Substitutions in a minibinder against a Natrinema DUF7344 protein

The binder covers a largely helical surface of a DUF7344 domain-containing protein from Natrinema, where acidic side chains lie beside small hydrophobic residues, a tyrosine and an arginine, with loops along the edges. All structures and outcomes here come from computation and have not been tested in the laboratory.

Target sequence: MGGDRAELDPFALSSAVDDRPVDDVFRLLASPTARATIVYCHQQPSPAVEELADVIAGVAASADGTIASPADRDRIRIQLYHETLPRLEDMGLLAFDRESGDVTETSIPESILDCLRAVE

Starting binder, 85 residues: SVLEELERLLREGARVNPELRRNYKSFQRIFSERFSEEQLQELLDAFREERRKARAEFGPLSPEAYAQILLQVIYNYLGKVFAPR

Backbone model:
Amino acid sequence: MGGDRAELDPFALSSAVDDRPVDDVFRLLASPTARATIVYCHQQPSPAVEELADVIAGVAASADGTIASPADRDRIRIQLYHETLPRLEDMGLLAFDRESGDVTETSIPESILDCLRAVE
Amino acid sequence: SVLEELERLLREGARVNPELRRNYKSFQRIFSERFSEEQLQELLDAFREERRKARAEFGPLSPEAYAQILLQVIYNYLGKVFAPR
């Protein structure tokens, strides 16, 4: 039940790191794009990268009290394709098919989801 | 259906708005696979309200202006549906 605080729950962070390099977990928690990707892929089956980019652009604009622009969406798509999705795949959290552009959640530990809920 | 109307609006907008054209498949998939019928109706109602307000203030607008309204309404609604509570 570590999801109610603005700060990270130390127990959830400790559990998430046990099987993973600490730097990878910190980079995940520090990246709004990575966090939103994990949450969306957990909730929605097999989203395409383009779908993720559109959703994340809308969410980011809502959080900032701004209006999403095509430039925002394009920047997020590039980040997803070249940085975020490869990194999450290397961590074993999802599978990213570059040719189809489809993303499949593989096995996201509950401890990571708990950390994400605490930050959001 | 509401989905068919939204898909029609997307197609018409994509003819004149490059961003709707690029995002057509993405938005169509979100509408057909991620939104409930209630959410589709909420989206359509939001677009119609913004269109009504723009028409009341400026008179009939170009297809390009209506396509831009649609694009903005879609992104705003994505934020509404998928943002953390």

The binder meets this surface mainly through helices 2 and 4. Each mutant is built on the template, meaning the best design so far, and is compared with it.

Against the target, the R22H and F82Y mutant is predicted to perform on par with the template. In helix 2, binder R22 forms a salt bridge with target D74 but sits near the like charge of target R73, while H22 instead hydrogen bonds to target R77. In helix 4, the new tyrosine rests on target Y40 and V55, just as the phenylalanine does. Both substitutions may be tolerated, or their effects may cancel. The template stays.

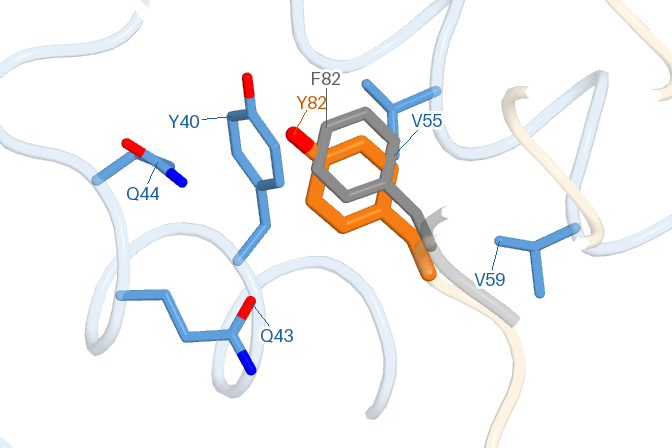
F82Y with target Y40, V55 and V59, showing the old side chain in gray, the new one in orange and target residues in blue. In every panel, a dashed line is a polar contact in that particular model; the description keeps to bonds found in a majority of the models.

In the presence of F27R, predicted binding appears enhanced. Binder F27, in helix 2, lies against target D54 with nothing to offer its charge. Arginine keeps that contact and adds a salt bridge, which probably outweighs its closeness to target R73. Nearby, binder R22 loses its salt bridge, S26 loses a hydrogen bond and E19 nears the like charge of target D54, while binder L71 and Y75 gain contacts with target P70 and A57, respectively. This mutant becomes the template.

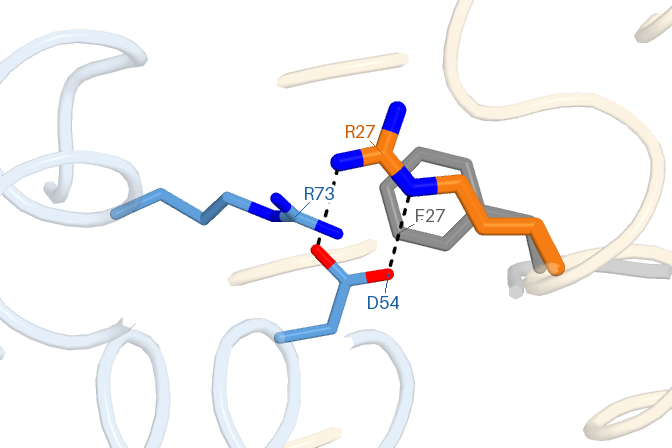
F27R with target D54 and R73.

For the R27Y and G79N mutant, the predicted affinity declines sharply. The model cannot place this binder reliably, so its new contacts are unknown. Tyrosine cannot keep the salt bridge to target D54. Binder G79, in helix 4, only grazes target G58, V59 and S62, and a larger residue may crowd them. Either substitution could be responsible, and neither is kept.

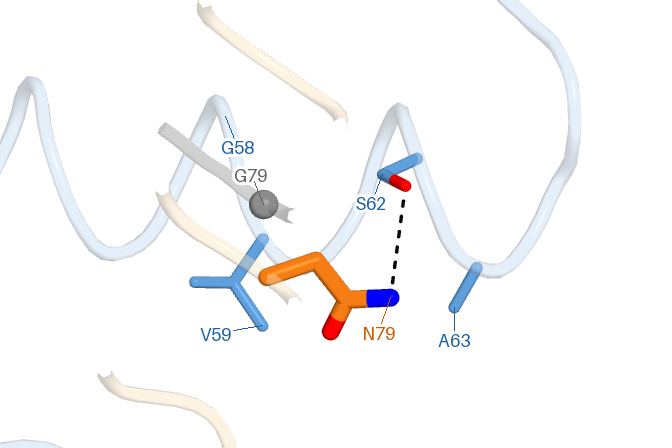
G79N with target G58, V59 and S62.

If N23R and I30Y are introduced, binding is expected to weaken greatly. In helix 2 of the template, N23 hydrogen bonds to target R73 and I30 leans on target E51. The mutant has no dependable placement. An arginine at 23 might repel target R73, and a tyrosine at 30 might be too bulky, but the two effects cannot be separated.

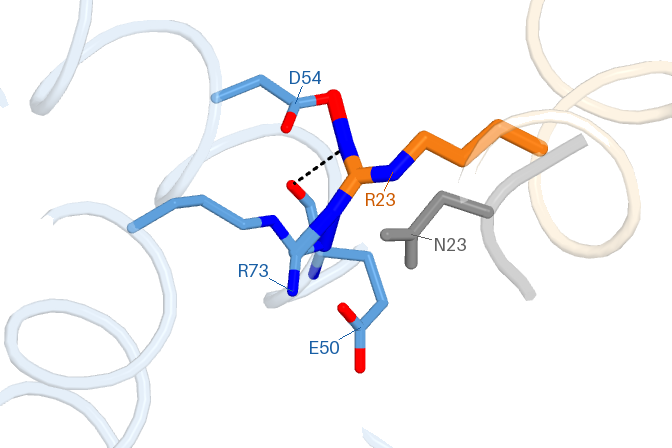
N23R with target E50, D54 and R73.

The G13A and Y75F mutant is predicted to perform better than the template. Binder position 13, in helix 1, has no persistent target contact as either residue, though alanine generally stabilizes a helix more than glycine does. In helix 4, Y75 touches target A57, A68 and R73; phenylalanine keeps these and adds contact with target D54. Shedding the hydroxyl may let the ring settle more closely. Binder E19 also ceases to sit near target D54. The credit cannot be divided, and both substitutions enter the template.

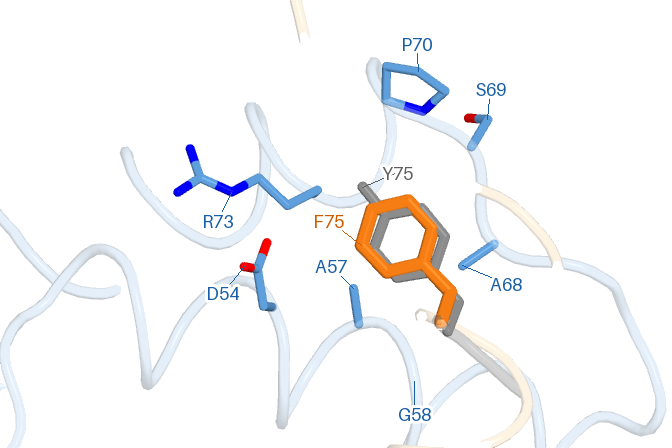
Y75F with target D54, A57, A68 and R73.

With I30M and F82I present, modelled binding appears greatly diminished. The template's I30 contacts target E51, and its F82 contacts target Y40 and V55. The mutant exchanges a branched side chain for a flexible one and a flat ring for a branched one. Both exchanges could disturb the fit, but its position on the target is too uncertain to tell. The template is unchanged.

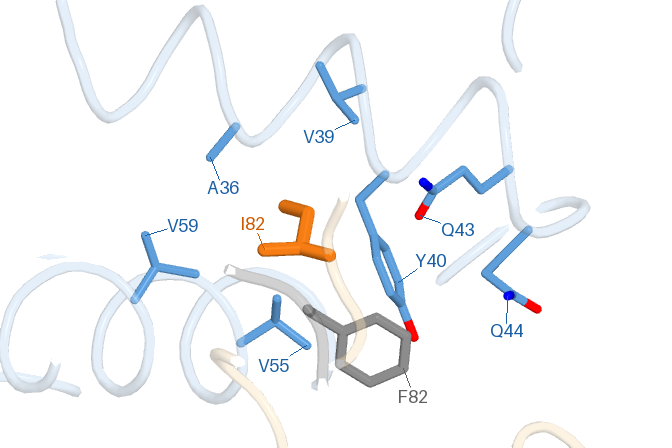
F82I with target Y40, V55 and V59.

For the F82M mutant, the computed affinity falls steeply. Methionine still touches target Y40 and V55 and also reaches V59, while binder R34 gains packing against target E51. The contacts alone do not explain the loss. A rigid aromatic face may suit this hydrophobic patch better than a flexible chain, so F82 stays.

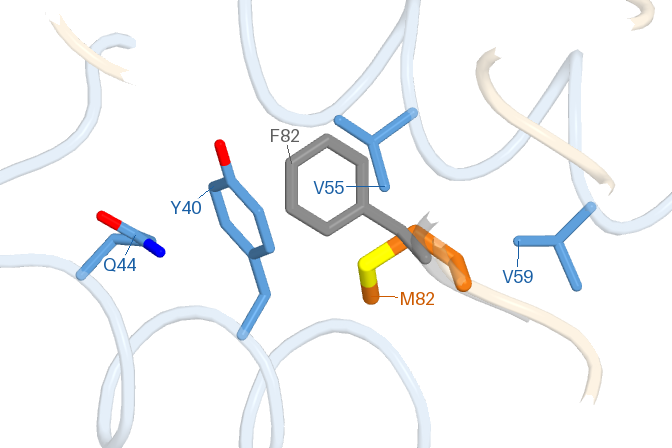
F82M with target Y40, V55 and V59.

If R27Q is introduced, binding is predicted to become much weaker. Glutamine hydrogen bonds to target D54, replacing the arginine's salt bridge and packing. Binder E19 gains a salt bridge to target R73, N23 a hydrogen bond to target D54, and S26 a contact with target E50. However, binder L71 leaves target P70 and F75 leaves target A57. This single substitution suggests that a neutral polar group is a poor stand-in for arginine here.

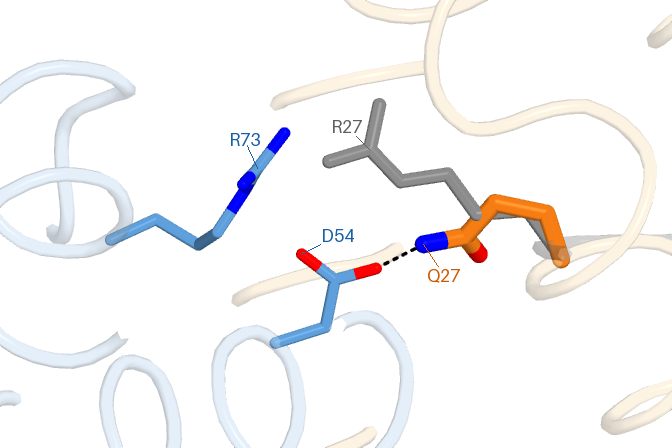
R27Q with target D54 and R73.

Against the target, the R27F and P60E mutant is predicted to fare far worse than the template. The restored phenylalanine lies on target D54 without a salt bridge, and binder R22 and S26 recover their starting contacts with target D74, E50 and D54. Binder position 60, in a loop, makes no lasting target contact before or after. The decline agrees with the earlier gain from F27R, although losing the proline could also unsettle the loop.

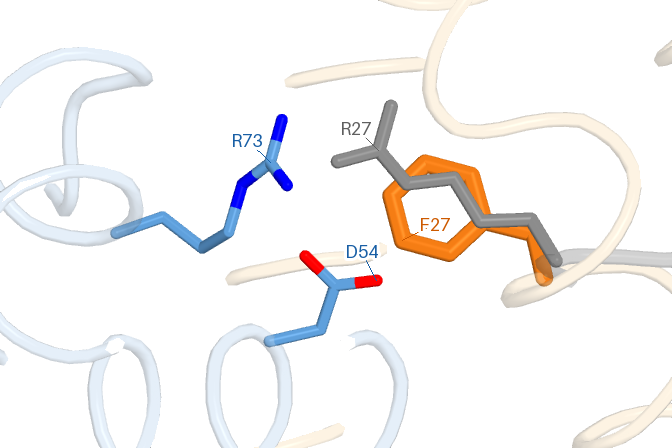
R27F with target D54 and R73.

In the presence of R34Y and F75Y, predicted binding appears much reduced. Binder R34, in helix 2, packs against target Q44, hydrogen bonds to the backbone of target P45 and forms a salt bridge with target E51. Tyrosine is unlikely to do all three jobs. F75Y returns a hydroxyl to the ring beside target A57 and A68. No reliable arrangement emerges, and the share of each substitution is unknown.

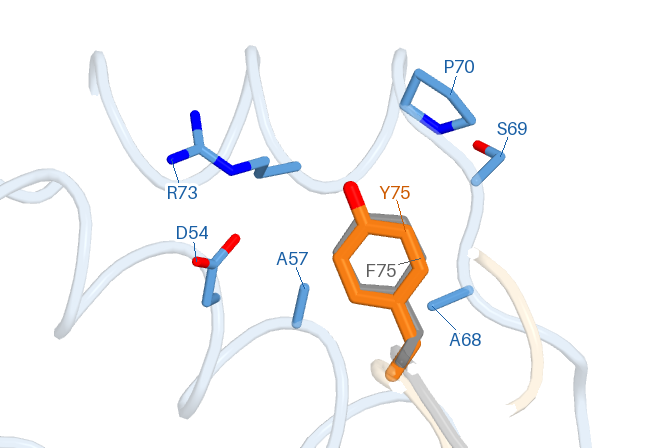
F75Y with target D54, A57, A68 and R73.

For the E19D and F82L mutant, the modelled affinity drops substantially. In helix 2, the shorter acid still touches target P70 but now lies near the like charge of target D74. Leucine at 82 keeps target V55 and loses Y40. Binder R27, F75 and L78 each give up a packing contact, and gains elsewhere, including a salt bridge from binder R22 to target D74, apparently do not compensate. Repulsion and a looser fit may both contribute.

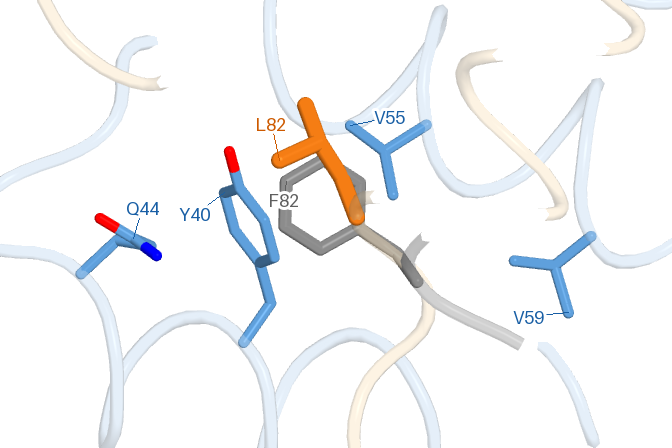
F82L with target Y40, V55 and V59.

If F82I is introduced alone, binding is expected to weaken markedly. Isoleucine retains the phenylalanine's partners, target Y40 and V55, yet binder R27 and F75 lose their packing on target D54, and L71 leaves target P70. A change of shape at 82 may therefore shift how the whole binder sits. F82I is enough to cause a large predicted loss, so the earlier pairing tells us little about I30M.

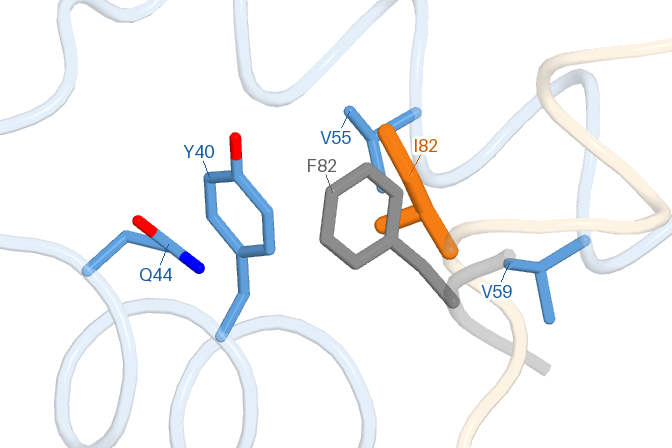
F82I with target Y40, Q44, V55 and V59.

The E19W and F75E mutant is predicted to perform far below the template. Tryptophan adds considerable bulk where binder E19 meets target P70. Glutamate removes the ring that spans target D54, A57, A68 and R73, and could bring a negative charge close to that aspartate. These explanations remain tentative, since the model finds no convincing complex.

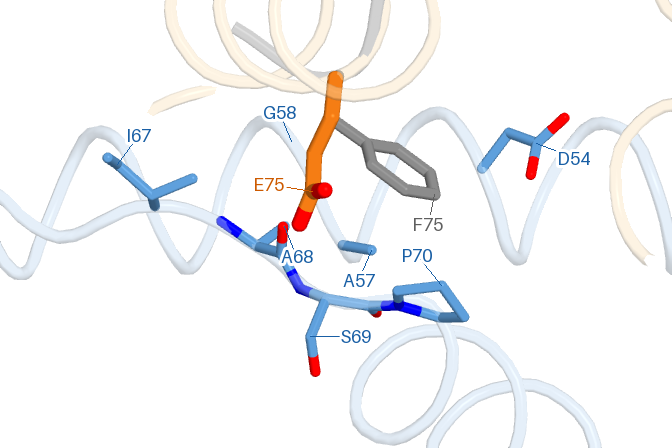
F75E with target D54, A57 and A68, with the mutant laid onto the template's pose.

With R27H and F82L present, computed binding appears severely diminished. Histidine is shorter than arginine and mostly neutral, making it a poor salt bridge partner for target D54. Leucine removes the ring that meets target Y40 and V55. The mutant cannot be positioned with confidence, and either change could account for that.

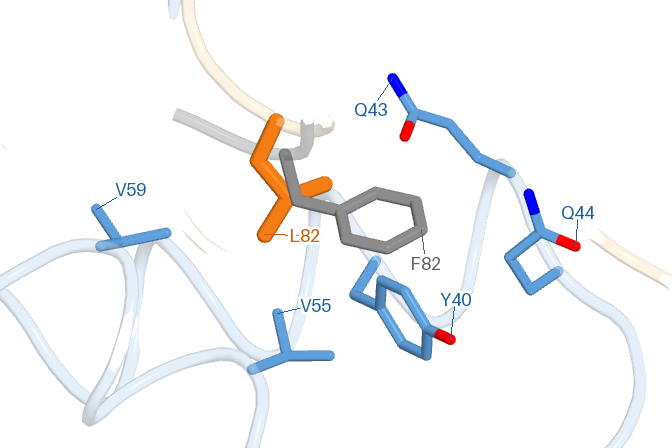
F82L with target Y40, V55 and V59.

For the I30V and P84E mutant, the predicted affinity declines heavily. Valine still contacts target E51. Binder P84, in the terminal loop, rests on target E120, whereas glutamate holds no regular contact, and binder E19 also leaves target P70. Repulsion from target E120, a floppier tail or the smaller side chain at 30 could each play a part.

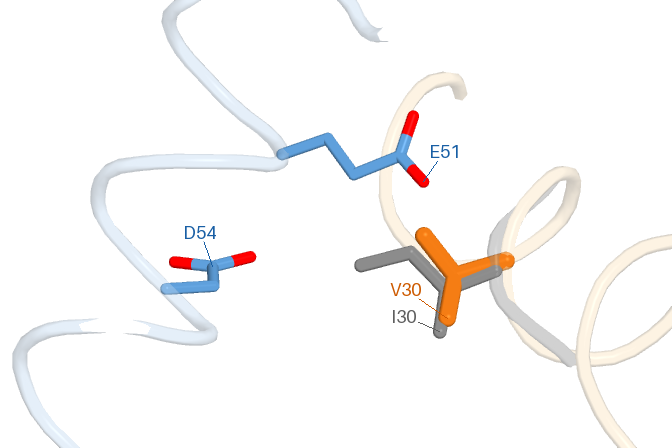
I30V with target E51 and D54.

If R27Y and F82D are introduced, binding is predicted to weaken drastically. Tyrosine gives up the charge that pairs with target D54, and aspartate puts a small charged group where a ring meets target Y40 and V55. Both changes look chemically unfavorable, though the model offers no trustworthy structure to show how.

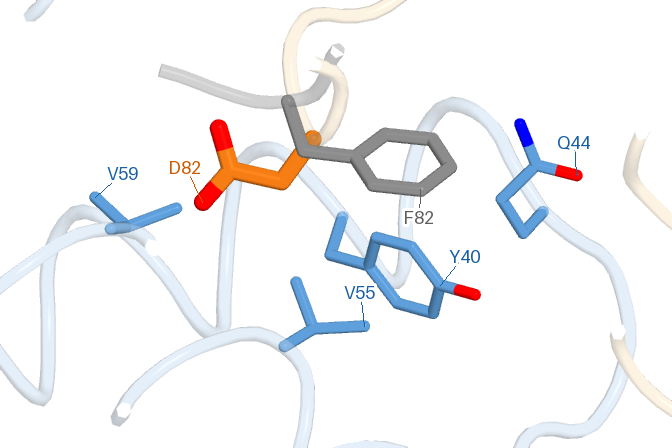
F82D with target Y40, V55 and V59, with the mutant laid onto the template's pose.

The best design overall is the template carrying G13A, F27R and Y75F. It is predicted to bind far better than the starting binder, and its interface is modelled with confidence.

Final binder: SVLEELERLLREAARVNPELRRNYKSRQRIFSERFSEEQLQELLDAFREERRKARAEFGPLSPEAYAQILLQVIFNYLGKVFAPR

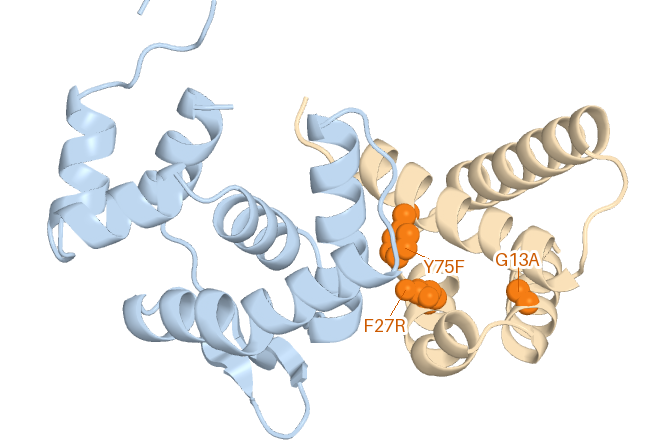
The final complex, with the target in pale blue, the binder in pale orange and side chains that differ from the start as orange spheres.

The predictions favor a binder that answers the target's acidic residues with long basic side chains and covers its hydrophobic patches with aromatic rings. The clearest preferences are arginine at binder position 27, paired with target D54, and a ring at 82, against target Y40 and V55. Phenylalanine serves at 82 and tyrosine may be tolerated. Phenylalanine at 75, over target A57 and A68, is favored together with alanine at 13.

The modelled interface also uses binder R34 and I30 at target E51, N23 at target R73, L78 at target V55, E19 and L71 at target P70, Q72 at target I67, and P84 at target E120. These are changed only in pairs or not at all, so their individual needs are less certain. The predictions argue against neutral residues at 27 and aliphatic ones at 82, even when their contacts look similar, and more tentatively against acids at 75, 82 or 84 and added bulk at 79.